Student: The target is a histidine kinase from Desulfuromonadales, possibly just one domain of it: MITLLIVDDSPIARQILKKCLPKEDNYSIIEACNGQEALEKFRQFRPEITFMDMTMPVMDGFQAIAEIKKLDPQAIIIAATADVQKKAKQRIADLGALMHLPKPASPKAVRDALAKAEQALREQI

The starting binder is a nanobody: QVQLQESGGGLVQAGGSLRLSCAASGTISRFHRIGWYRQAPGKERELVAGILRKGETFYADSVKSRFTISRDNAKNTVYLQMNSLKPEDTAVYYCAALDLGEKITSYWGQGTQVTVSS

In silico complex, binder last:
């Protein structure tokens, strides 16, 4: 079973993302409410895919990506963000995130992101 | 096709110990991850413990320090040592492996019942 880490300070946002997951697939879901908890959960559970909210306190999501990438340079991180300026998107890419996910999450966008993440996971072998 | 077979479940009093075994029909060292899930009646299946291909282990908070996962690659077997068992550990325990080959595939055992009486 693929383990997903979902990081967002909003319980409603985490529930929206969970409802967008494909119903026929079995994911093991781990949640975190901030960047420090996300790093602790990543270290503890080693999730295959991480959804990182970038709309938490500005540096918390960016710092969490940087720390996770230090632990595991091959970590697959999807940066969940509202329509952000080009500068923020460039910073996310420079940190090594796989891709952006527009907020609010939608079933199609989440399914497309999971497909890309699973492809990236297979390519690491 | 890999087959997984659990054994070692049973009835035990609170504070007791059990050792679960998961025998695989193929080489376990190739899996991205292999480990244990559990499901209590009326609850969602939850991750208990796992071993990554490189040997790193991980545990759910609810079992940390009480449970120990290990593997024997020569016997293609994964073990779960469960100490200081509590009634809330009562569940069906499943061995599961994640294979990342060309097609990502999850292999599951049939499950073994663990019942902890107070």
């Amino acid at each position: 079973m693929i383990t997903l880490l979902i990081v967002d300070d909003s319980p409603i946002a985490r529930q929206i993302l969970k409802k967008c997951l494909p119903k026929e697939d079995n994911y093991s879901i781990i949640e975190a409410c901030n960047g420090q908890e996300a790093l602790e959960k990543f270290r503890q559970f080693r999730p295959e895919i991480t959804f990182m909210d970038m709309t938490m306190p500005v540096m918390d999501g960016f710092q969490a990506i940087a720390e996770i990438k230090k632990l595991d340079p091959q970590a697959i991180i999807i940066a969940a963000t509202a329509d952000v300026q080009k500068k923020a998107k460039q910073r996310i890419a420079d940190l090594g995130a796989l891709m952006h996910l527009p907020k609010p999450a939608s079933p199609k966008a989440v399914r497309d992101a999971l497909a890309k993440a699973e492809q990236a996971l297979r390519e690491q072998i | 096709q890999v087959q997984l077979q659990e054994s070692g479940g049973g009835l035990v009093q609170a504070g007791g110990s059990l050792r679960l075994s998961c025998a695989a029909s193929g080489t376990i060292s190739r899996f991205h991850r292999i480990g244990w899930y559990r499901q209590a009646p009326g609850k969602e299946r939850e991750l208990v413990a796992g071993i990554l291909r490189k040997g790193e282990t991980f545990y759910a908070d609810s079992v940390k320090s009480r449970f120990t996962i290990s593997r024997d690659n020569a016997k293609n077997t994964v073990y779960l040592q469960m100490n200081s068992l509590k009634p809330e550990d009562t569940a069906v325990y499943y061995c599961a492996a994640l294979d990342l080959g060309e097609k990502i595939t999850s292999y599951w055992g049939q499950g073994t019942q663990v019942t902890v009486s107070s």

How does it sit?

Tutor: Structures and binding changes here are computed, not measured, and reflect how a prediction model judges each interface. Numbering runs sequentially along each chain, not by an antibody scheme.

CDR1 and framework residues meet the start of the target chain, and CDR1 also reaches target Glu48. CDR2 lies against target Gln44, Phe45 and Arg46, while CDR3 covers target Ile2 and the C-terminal helix.

Student: What do Arg33Gly, Leu52Thr and Ser106Asp do to the nanobody?

Tutor: Computed binding goes down sharply, and no reliable pose emerges. Arg33 in CDR1 hydrogen-bonds to the target's Met1 backbone and Thr3 and forms a salt bridge with its Glu48. Glycine has no side chain for this, though the other mutations also alter contacts, with target Arg46 and Met1.

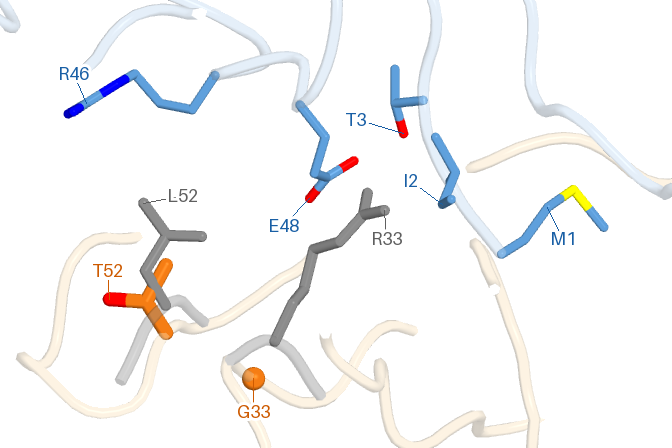
Arg33Gly and Leu52Thr overlaid on the starting pose near target Met1, Arg46 and Glu48, with old side chains gray, new ones orange and target residues blue. In every panel, a dashed line is a polar contact in that particular model; a bond that most other predictions lack is treated as absent in the text.

Student: What about His32Arg, Arg33Leu and Glu102Gly?

Tutor: Predicted binding is greatly reduced, with the placement uncertain. His32 originally hydrogen-bonds to target Glu48, while Glu102 only grazes target Arg122. An arginine next door apparently cannot make up for a nonpolar residue at 33.

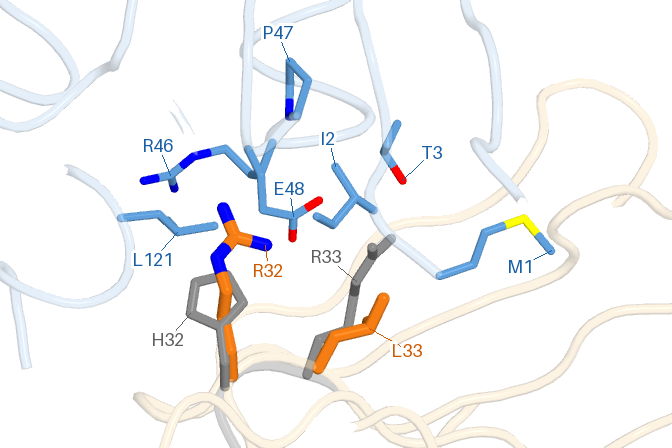
His32Arg and Arg33Leu overlaid on the starting pose near target Thr3 and Glu48.

Student: And Arg33Pro, Leu52Phe and Glu102Asp?

Tutor: Computed binding goes far down, without a dependable pose. Proline cannot donate Arg33's hydrogen bonds, and phenylalanine may crowd the spot where Leu52 rests on target Arg46.

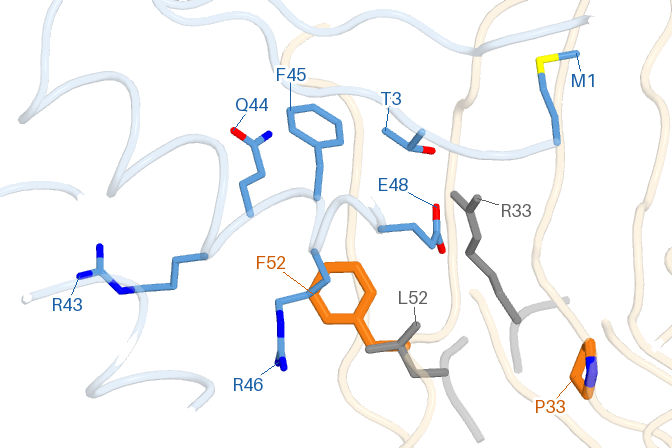
Leu52Phe and Arg33Pro overlaid on the starting pose near target Arg46 and Glu48.

Student: How do Arg33Ser, Gly101Ser and Glu102Asp fare?

Tutor: Predicted binding is much reduced, and the pose is unresolved. CDR3 positions 101 and 102 only skim the target to begin with, so suspicion falls on Ser33, which is short and uncharged.

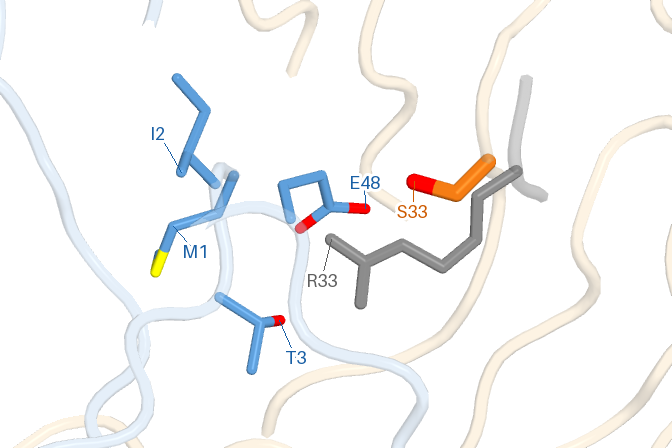
Arg33Ser beside target Met1, Thr3 and Glu48.

Student: Suppose we take Arg33His, Leu52Phe and Tyr59Arg.

Tutor: Computed binding goes down steeply, leaving no trustworthy pose. Histidine is shorter than arginine and mostly neutral, probably a poor partner for target Glu48. The CDR2 mutations, at contacts with target Arg46 and Gln44, may contribute.

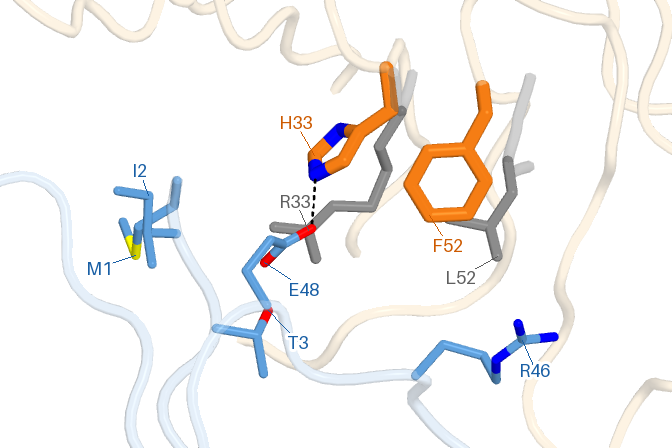
Arg33His and Leu52Phe near target Thr3, Arg46 and Glu48.

Student: What happens with Glu56Lys, Phe58Tyr and Ile104Met?

Tutor: Predicted binding is heavily reduced, with no clear placement. Glu56 forms a salt bridge with target Arg46, which lysine would likely repel. The packing of Phe58 on target Phe45, and of Ile104 on target Ile2, Glu118 and Arg122, could also suffer.

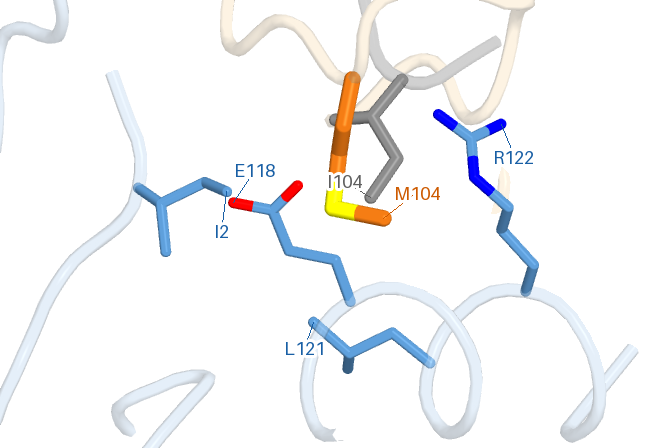
Ile104Met among target Ile2, Glu118, Leu121 and Arg122.

Student: And Phe58His, Leu100Phe and Gly101Asp?

Tutor: Computed binding goes down a long way, and the pose is in doubt. Histidine puts a more polar ring against target Phe45, and phenylalanine may fit poorly where Leu100 meets target Leu121 and Ile125. Their effects cannot be separated.

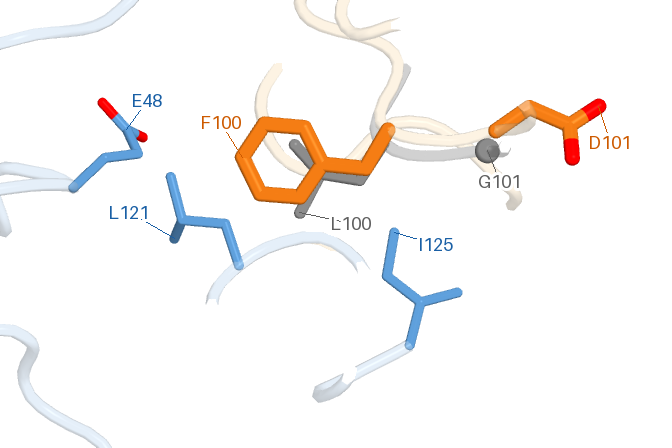
Leu100Phe and Gly101Asp near target Leu121 and Ile125.

Student: What does Arg33Lys do alone?

Tutor: Predicted binding is improved, making this the best design so far. Lysine keeps the hydrogen bonds to the target's Met1 backbone and Thr3 and the salt bridge with its Glu48, and now also packs against that glutamate. Its slimmer tip may fit better while supplying the same charge.

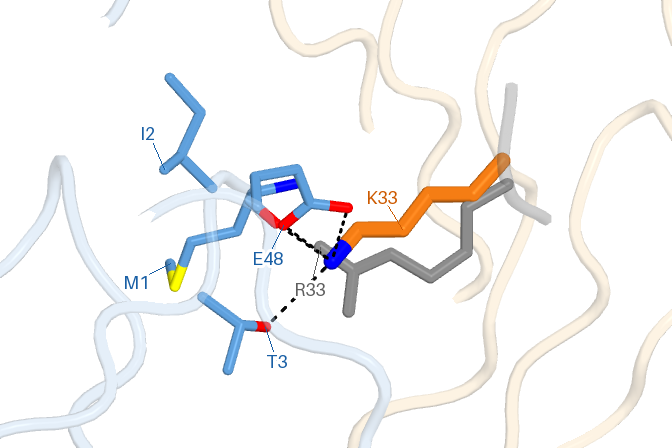
Arg33Lys beside target Met1, Thr3 and Glu48.

Student: With Lys33 carried forward, what about Leu98Val, Leu100Asp and Ser106Arg?

Tutor: Computed binding goes down drastically, and no credible pose remains. Valine shortens CDR3's reach toward target Ile2, aspartate brings charge to target Leu121, and arginine adds bulk where Ser106 bonds to the target's Met1 backbone. Any could be responsible.

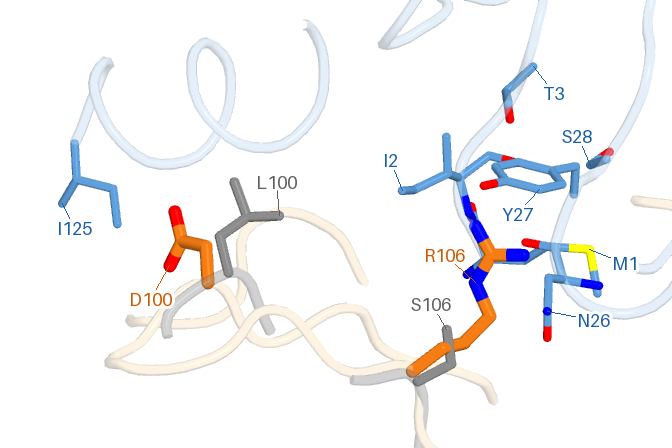
Ser106Arg and Leu100Asp overlaid on the earlier pose near target Met1 and Ile125.

Student: How about Lys33Ser, Leu52Gln and Tyr59Pro?

Tutor: Predicted binding is far reduced, with no settled pose. Serine gives up the charge facing target Glu48, glutamine changes the packing on target Arg46, and proline may disturb the backbone hydrogen bond from position 59 to target Gln44.

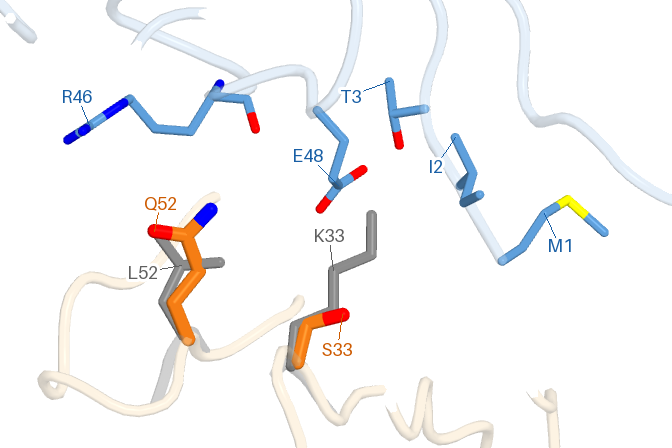
Lys33Ser and Leu52Gln overlaid on the earlier pose near target Arg46 and Glu48.

Student: And His32Tyr, Ile34Thr and Leu52Thr?

Tutor: Computed binding goes down. Tyr32 packs against target Glu48 and Leu121 but lacks histidine's hydrogen bond to the glutamate, and the smaller Thr52 loses hold of target Arg46. Position 34 has no lasting target contact either way.

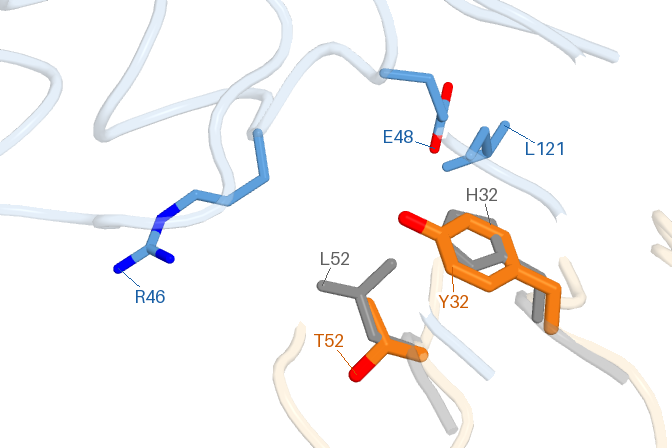
His32Tyr and Leu52Thr near target Arg46, Glu48 and Leu121.

Student: What comes of Leu100Pro, Glu102Ala and Ile104Val?

Tutor: Predicted binding is reduced. Pro100 trades target Leu121 for Ile125, and Val104 trades target Glu118 for Leu121, which the binder's His32 now also touches. Position 102 loses the backbone hydrogen bond to target Arg122 that it has in the best design so far. The new packing seemingly fails to compensate.

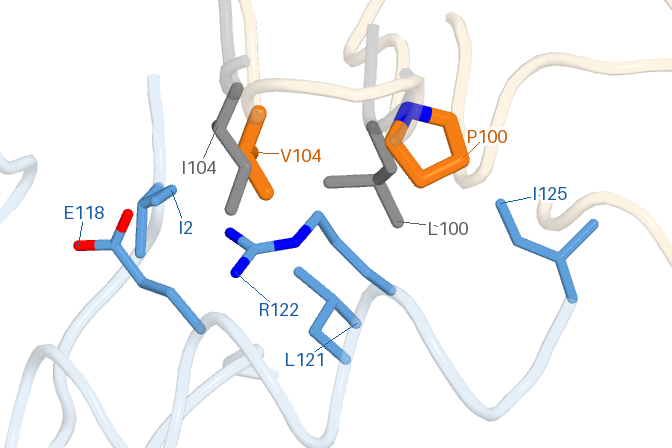
Ile104Val and Leu100Pro near target Glu118, Leu121, Arg122 and Ile125.

Student: What about Lys33Gln, Phe58Trp and Ile104Trp?

Tutor: Computed binding goes down markedly, and the placement is unreliable. Glutamine can hydrogen-bond but cannot form the salt bridge with target Glu48. The tryptophans may also be too bulky against target Phe45 and Ile2.

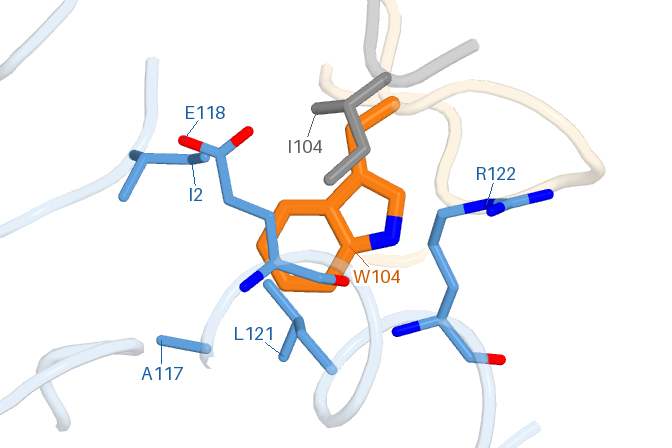
Ile104Trp overlaid on the earlier pose near target Ile2, Glu118 and Arg122.

Student: And His32Tyr, Leu100Met and Ile104Val?

Tutor: Predicted binding is reduced. Met100 extends its packing from target Leu121 to Arg122 and Ile125, but Tyr32 again lacks the hydrogen bond to target Glu48, and Val104 again misses target Glu118. The binder's Lys33 and Leu52 lose packing too, so the losses probably outweigh the gains.

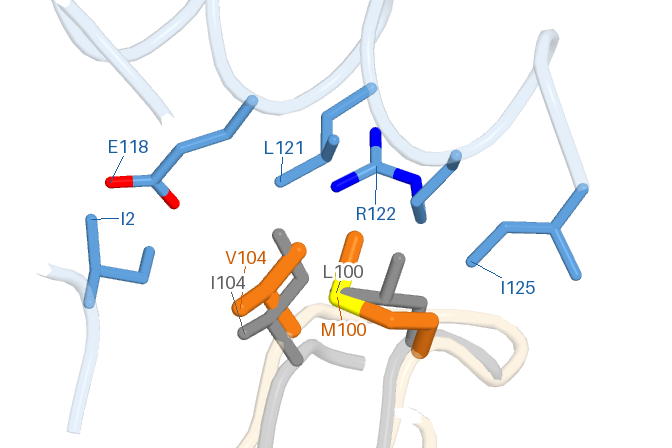
Ile104Val and Leu100Met near target Ile2, Glu118 and Leu121.

Student: How do Phe58Tyr, Tyr59Ser and Gly101Tyr compare?

Tutor: Predicted binding is essentially unchanged, so they are not kept. Tyr58 still rests on target Phe45, Ser59 keeps the backbone hydrogen bond to target Gln44, and position 101 stays peripheral. This suggests that Glu56Lys or Ile104Met, rather than Phe58Tyr, drove that earlier drop.

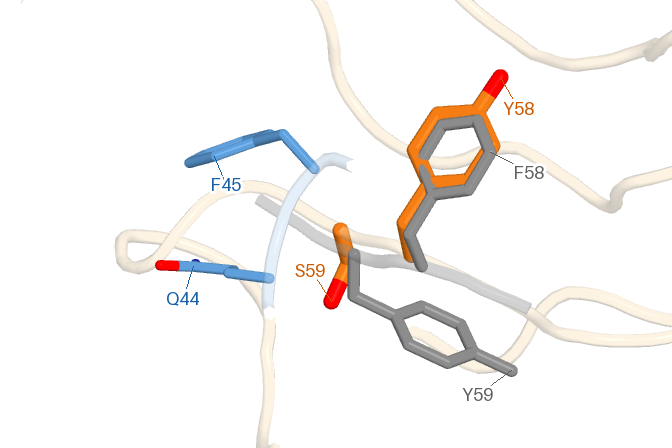
Phe58Tyr and Tyr59Ser beside target Gln44 and Phe45.

Student: What do Glu56Asp, Phe58Ile and Glu102Gln do?

Tutor: Computed binding goes up, and this becomes the best design so far. Asp56 preserves the salt bridge with target Arg46, and Gln102 the backbone hydrogen bond to target Arg122. Ile58 packs on target Arg46 as well as Phe45, a plausible gain, though no mutant isolates it.

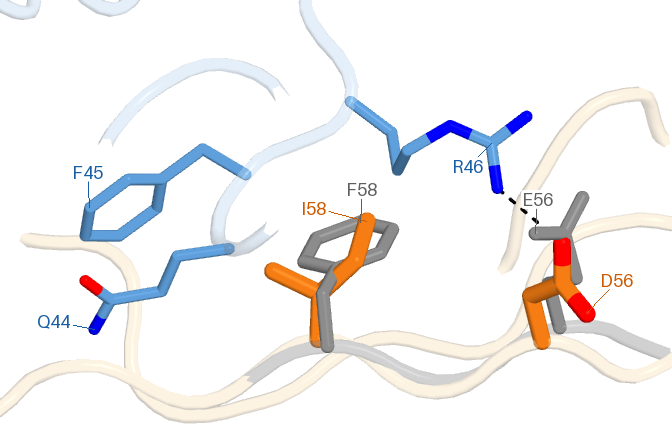
Phe58Ile and Glu56Asp beside target Phe45 and Arg46.

Student: Keeping those, what about Lys54Asn, Leu100Val and Ser106Gly?

Tutor: Predicted binding is improved, so all three stay. Val100 adds target Arg122 to its packing on Leu121 and Ile125. Asn54 brushes target Arg46, where lysine had no steady contact, and removing the positive charge may ease repulsion. Yet Gly106 gives up the hydrogen bond to target Met1, and Leu98 loses target Glu48, so contacts only partly explain the gain.

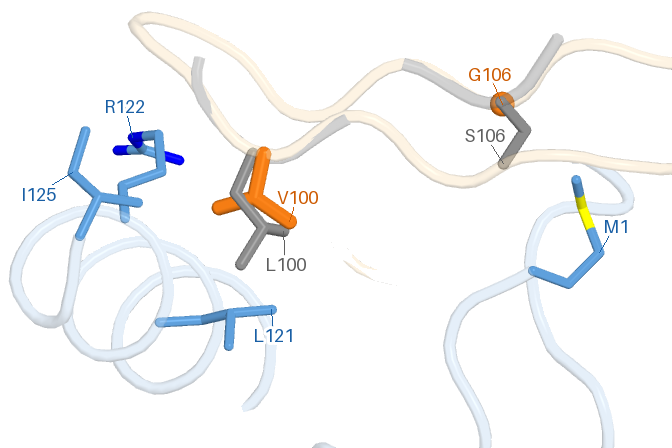
Leu100Val and Ser106Gly near target Met1, Leu121, Arg122 and Ile125.

Student: Which design is best overall?

Tutor: That last mutant, with predicted binding greatly improved over the start and a confidently modelled interface. It carries Arg33Lys, Lys54Asn, Glu56Asp, Phe58Ile, Leu100Val, Glu102Gln and Ser106Gly: QVQLQESGGGLVQAGGSLRLSCAASGTISRFHKIGWYRQAPGKERELVAGILRNGDTIYADSVKSRFTISRDNAKNTVYLQMNSLKPEDTAVYYCAALDVGQKITGYWGQGTQVTVSS

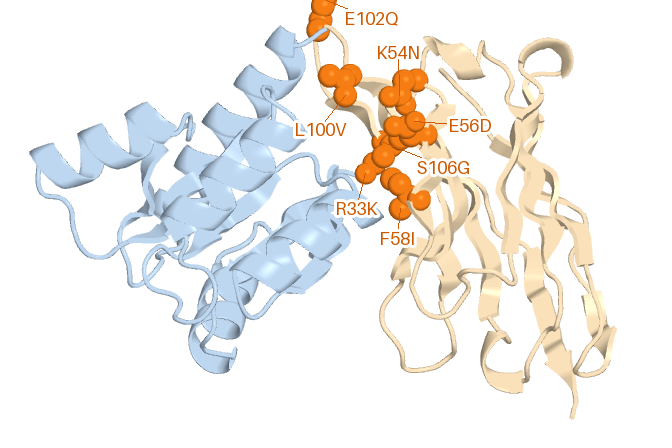
The final complex, with the target pale blue, the binder pale orange and side chains that differ from the start as orange spheres.

Student: So what does this target want from a binder?

Tutor: The predictions favor a long, positive side chain at binder position 33, lysine above arginine, to engage target Met1, Thr3 and Glu48, with His32 also bonding to that glutamate. Around target Phe45 and Arg46, they favor an acid at binder position 56 and hydrophobic packing from Leu52 and Ile58. In CDR3, modest aliphatic residues, Leu98, Val100 and Ile104, suit target Ile2 and the C-terminal helix.

In the final model, the binder's Tyr37 and Trp108 also pack on target Met1, its Tyr59 backbone and Asp61 bond to target Gln44, and its Arg45 pairs with target Asp25.

The predictions argue against losing the charge at binder position 33, reversing it at 56, placing tyrosine at 32, or putting bulky rings or charge at CDR3's packing positions. Those warnings are inferences, since each comes from mutants with several changes.